# Tuning a minibinder against an archaeal DUF2250 protein

The starting design is a 90-residue minibinder that rests its first and fourth helices against a DUF2250 domain-containing protein from Archaea.

Target sequence: MMKKFSNASNKINVILSVFKDGEKLTGRDISERIREKGYDVDEGNLKMFIYYHMQYQYLMKEKVNGVNKYYAV

Starting binder: DEEIIEDLVDDLADILADFGGSKETKKIAKSIYKALKKKDKASYKKVYKELQKLYNRLKEEAARGGSNPYISNILELLKDILIIFEKLIQ

In the middle of the interface, binder L12, I15 and F19 cover a target helix running through G44, M48 and Y51. Beside them, binder D10, D11, D14 and D18 form salt bridges with the target's lysines K47, K61 and K63. From helix 4, binder Y70, N73, E76 and D80 meet target D42, N45, M48 and Y52.

Every structure and outcome here is a computer prediction, with nothing measured in a lab. Each step mutates the parent, the best design so far.

## Step 1: D14Q and F19L

With D14Q and F19L, predicted affinity goes down. In the parent, D14 on helix 1 pairs with target K47 and K61, while F19, in a loop, lies on target G44, N45 and M48. The variant gives up a charge and an aromatic ring together and has no reliable pose, so neither mutation can be singled out.

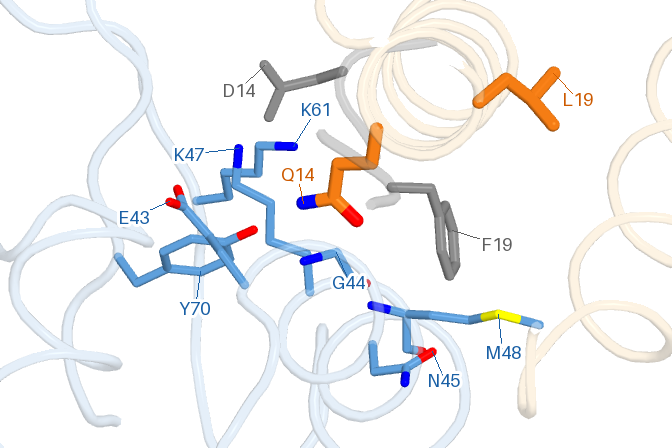
D14Q and F19L laid onto the parent's pose near target G44, M48, K47 and K61, with old side chains gray, new ones orange and target residues blue. Dashes in these pictures mark polar contacts in a single prediction; the text counts only contacts that most of the models share.

## Step 2: D18S

D18S improves predicted engagement with the target. The aspartate on helix 1 pairs with target K47 but sits close to the like-charged E43. Serine packs against both, hydrogen-bonds to K47 and makes a backbone hydrogen bond with target G44. Relief from repulsion probably outweighs losing the salt bridge and binder F19's contact with target M48. This becomes the parent.

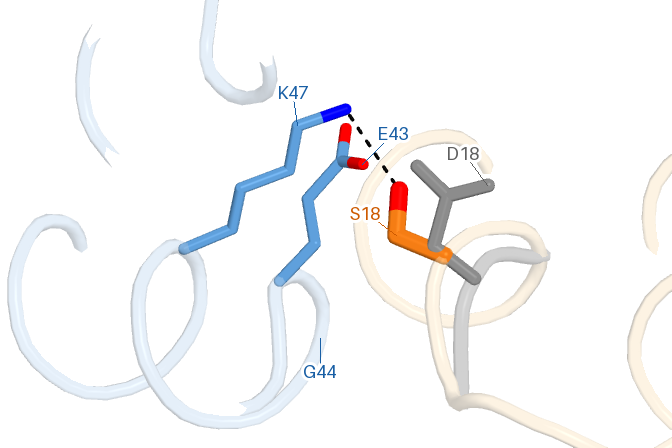
D18S with target E43, G44 and K47.

## Step 3: D11S and L77I

With D11S and L77I, the modelled hold on the target is firmer. S11 trades a salt bridge to target K61 for hydrogen bonds to Q55 and K61, plus packing on Y51. On helix 4, I77 settles against target M48 and Y52, which leucine only grazes.

Nearby, binder D7 gains links to target Y56 and K61, while binder D14 leaves target K61 and N68 and packs on K47. Both mutations carry forward, though this step cannot divide the credit.

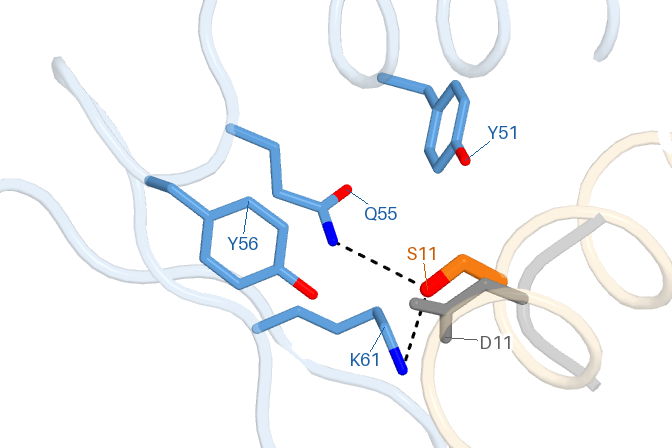
D11S with target Y51, Q55, Y56 and K61.

## Step 4: I84L

I84L makes the binder a more potent one in the prediction. The isoleucine on helix 4 only brushes target Y51, and leucine makes no lasting target contact, so the contacts don't explain the gain. Leucine's greater liking for helices may help. The mutation is kept.

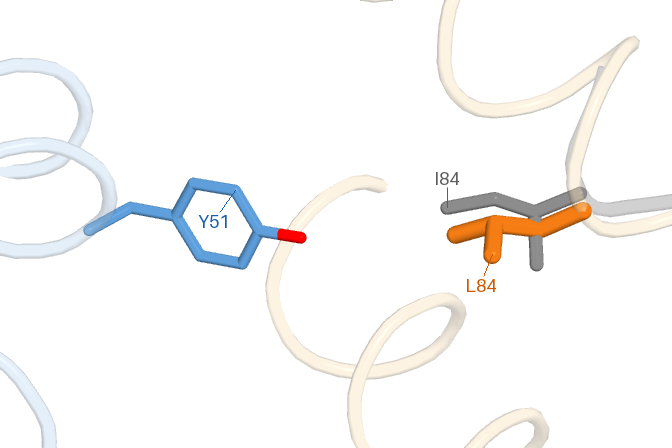
I84L with target Y51.

## Step 5: Y70F

Adding Y70F to the parent greatly loosens its predicted grip. Binder Y70, on helix 4, now packs on target D42 and hydrogen-bonds to it. Phenylalanine lacks only the hydroxyl, yet keeps no steady contact, suggesting that the hydrogen bond holds the ring in place.

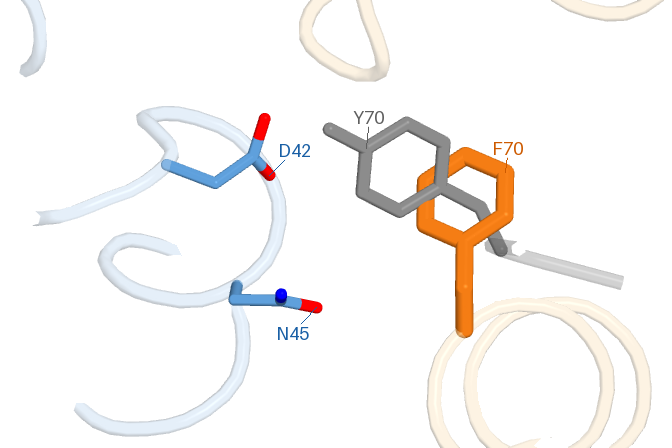
Y70F with target D42 and N45.

## Step 6: L8I and S18A

In the model, the variant with L8I and S18A binds far less favorably than the parent. L8 on helix 1 packs against target Y51 and Y56, and S18 hydrogen-bonds to target K47. Isoleucine reshapes the first side chain and alanine strips the hydroxyl from the second. No dependable pose emerges, and either could be responsible.

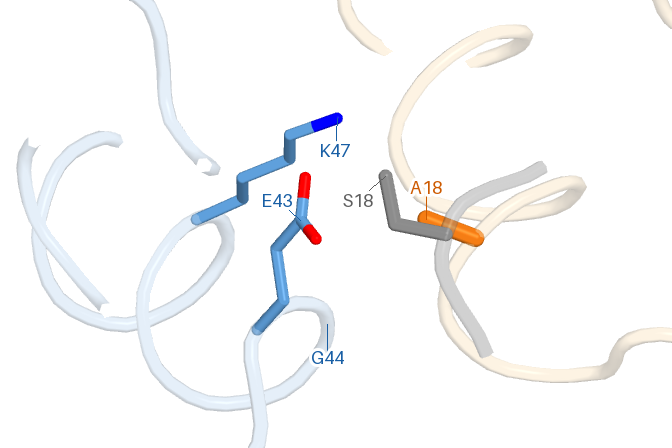
S18A with target E43, G44 and K47.

## Step 7: Y70F and I74A

Predicted affinity falls with Y70F and I74A. Binder position 70 again loses target D42, while position 74, also on helix 4, has no steady target contact as either residue. The drop is milder than with Y70F alone, which the contacts don't explain.

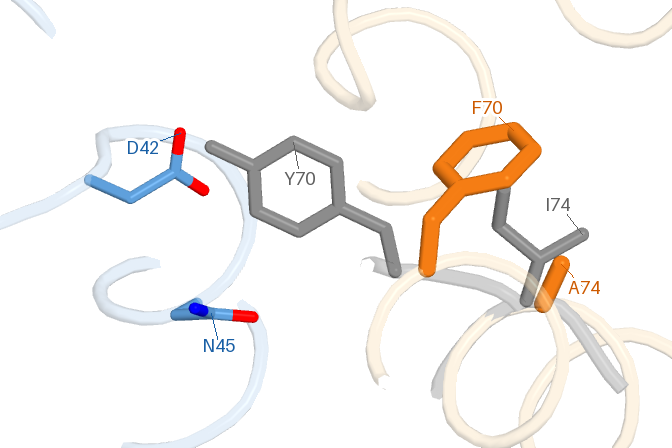
Y70F and I74A with target D42 and N45.

## Step 8: Y70F and E76G

Y70F with E76G sharply reduces computed engagement. The parent's E76 only skims target M48 and Y52, but glycine may destabilize helix 4, on top of the missing hydroxyl at binder position 70. The pose is uncertain, and since Y70F alone causes a large drop, glycine's share is unknown.

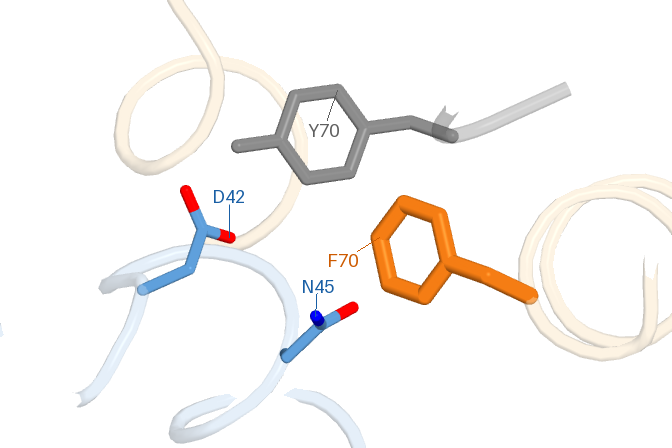
Y70F laid onto the parent's pose near target D42 and N45.

## Step 9: F19Q and N73Y

With F19Q and N73Y, the predicted hold is much looser. In this parent, F19 covers target G44, N45 and M48, and N73 on helix 4 also packs on M48. Glutamine may cover that patch poorly, or tyrosine may crowd it. The model finds no convincing pose, and the two effects can't be separated.

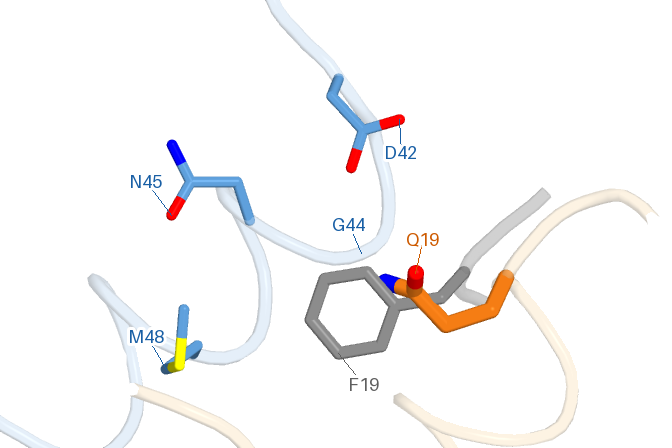
F19Q with target D42, G44, N45 and M48.

## Step 10: D80W

D80W leaves the binder far less potent, as modelled. D80 on helix 4 hydrogen-bonds to target Y52, and a carboxylate is a natural partner for a tyrosine hydroxyl. Tryptophan removes that acceptor and adds bulk, and the variant cannot be placed with confidence.

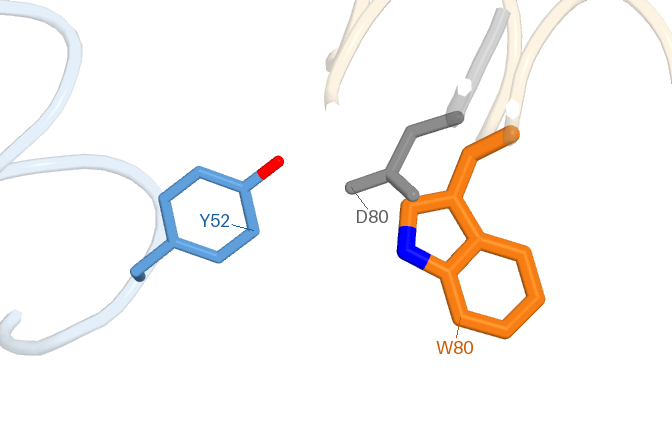
D80W laid onto the parent's pose near target Y52.

## Step 11: Y70K

Putting Y70K into the parent greatly weakens its expected grip. Lysine could in principle pair with target D42, the tyrosine's partner, but no trustworthy pose appears. Together with Y70F, this suggests the site wants both a rigid ring and a hydroxyl.

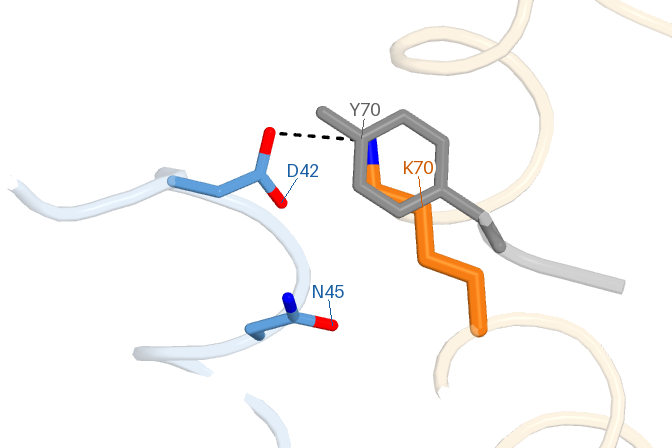
Y70K with target D42 and N45.

## Step 12: S18D

The S18D variant is computed to bind much less favorably than the parent. Reversing step 2 replaces serine's hydrogen bond and packing on target K47 with a salt bridge, and returns a negative charge beside target E43. The salt bridge apparently cannot pay for that repulsion.

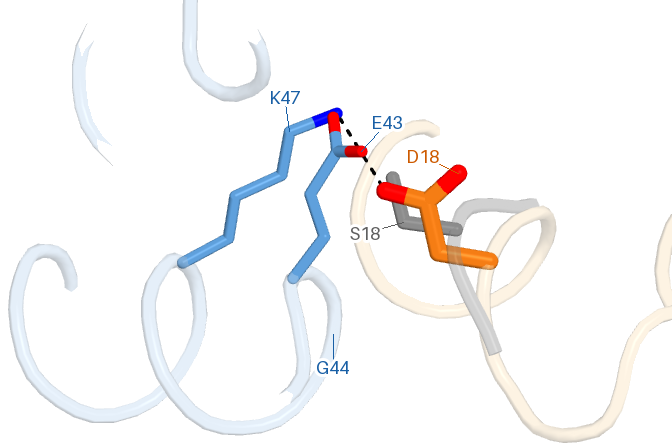
S18D with target E43, G44 and K47.

## Step 13: L8D and D14S

L8D and D14S send predicted affinity steeply down. D8 still touches target Y51 and hydrogen-bonds to Y56, but puts a charge where leucine packs on both rings. S14 keeps only a hydrogen bond to target K47, in place of a salt bridge and packing.

Binder D7 and D10 also lose their salt bridges to target K61, and D7 lets go of Y56. Either mutation could be unsettling this stretch of helix 1.

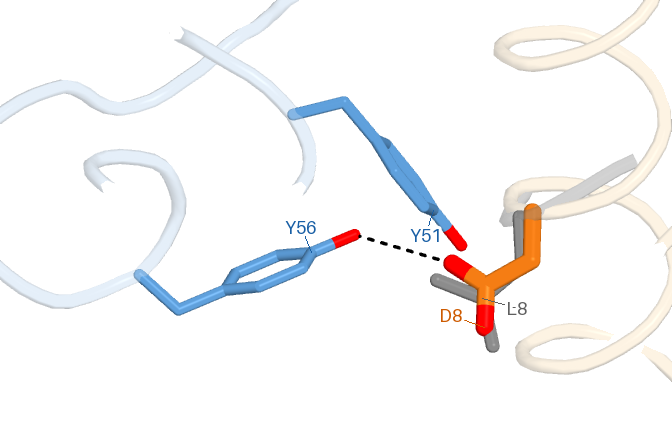
L8D with target Y51 and Y56.

## Step 14: D80A

Modelled engagement is greatly reduced by D80A. Alanine cannot make the aspartate's hydrogen bond to target Y52, and no reliable pose is found. With a small replacement faring as poorly as a large one, the missing polar contact is a likelier cause than crowding.

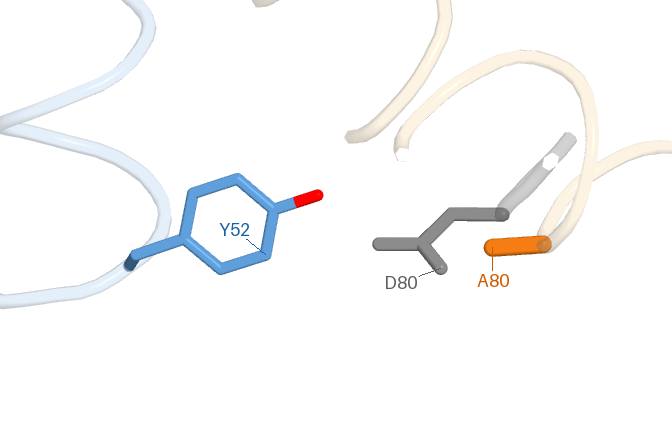
D80A laid onto the parent's pose near target Y52.

## Step 15: S11D

S11D makes the predicted hold far looser and leaves the pose in doubt. The parent's serine nestles against target Y51 and K61 and hydrogen-bonds to Q55 and K61, a fit that a larger, charged aspartate probably cannot match. Because binder I77 stays in place, this reversal shows that serine matters in its own right.

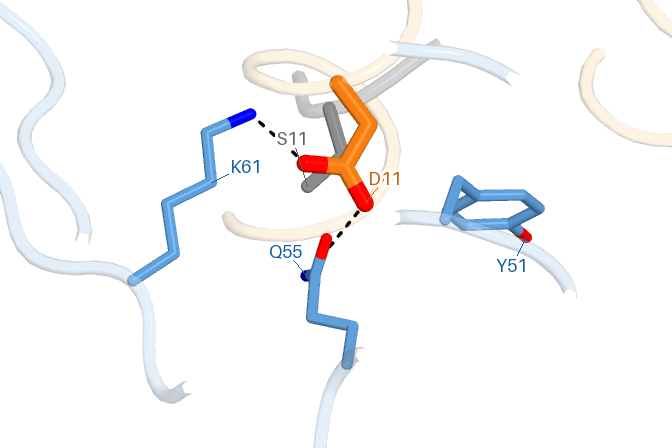
S11D with target Y51, Q55 and K61.

## Step 16: I15V

I15V is predicted to render the binder much less potent. I15 sits at the heart of the interface, against target K47, M48 and Y51. Valine is just one carbon smaller, yet gives no credible pose, which hints that this pocket needs filling completely.

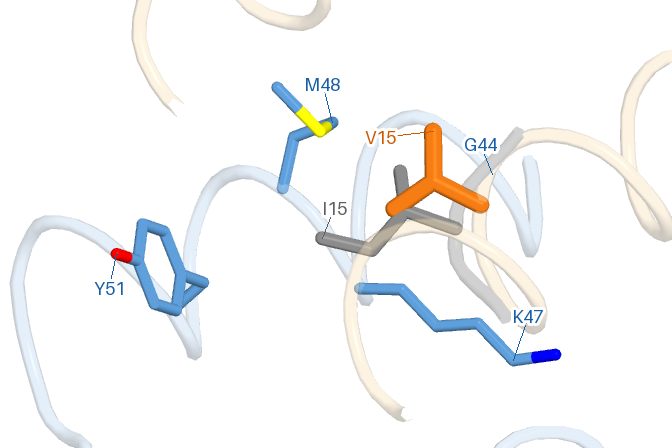
I15V with target G44, K47, M48 and Y51.

## What this target wants

The best design is the one from step 4, carrying D11S, D18S, L77I and I84L. It is predicted to bind far better than the start, with a confidently modelled interface.

Final binder: DEEIIEDLVDSLADILASFGGSKETKKIAKSIYKALKKKDKASYKKVYKELQKLYNRLKEEAARGGSNPYISNILEILKDILILFEKLIQ

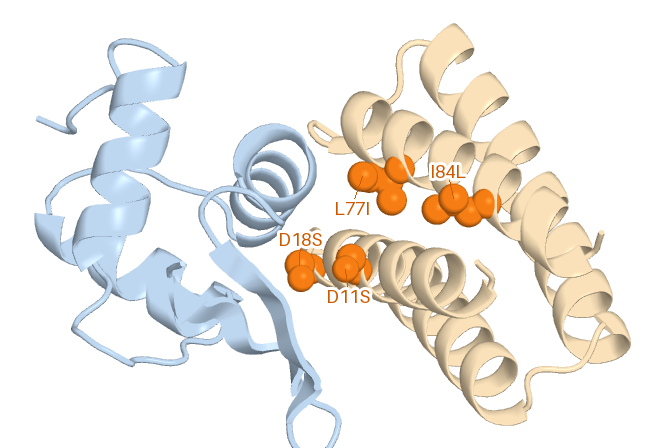
The final complex, with the target pale blue, the binder pale orange and side chains that differ from the start as orange spheres.

The predictions favor a snug hydrophobic center. Binder L8, L12, I15, F19 and I77 cover target M48, Y51 and their neighbors, with N73 also resting on M48. Of these, only position 15 was changed alone, and it needs more bulk than valine offers. Leucine is preferred to isoleucine at binder position 84, for unclear reasons.

Around that center, they favor small hydroxyl side chains at binder positions 11 and 18, reaching target Q55, K61 and K47. The acids D7, D10 and D14 pair with the target's lysines, while on helix 4, binder Y70 hydrogen-bonds to target D42 and binder D80 to target Y52.

The changes to avoid, by these predictions, are shrinking I15, removing either helix 4 hydrogen bond, and placing aspartate at position 11 or 18. A nearby lysine is not reason enough to add an acid, especially with target E43 next door.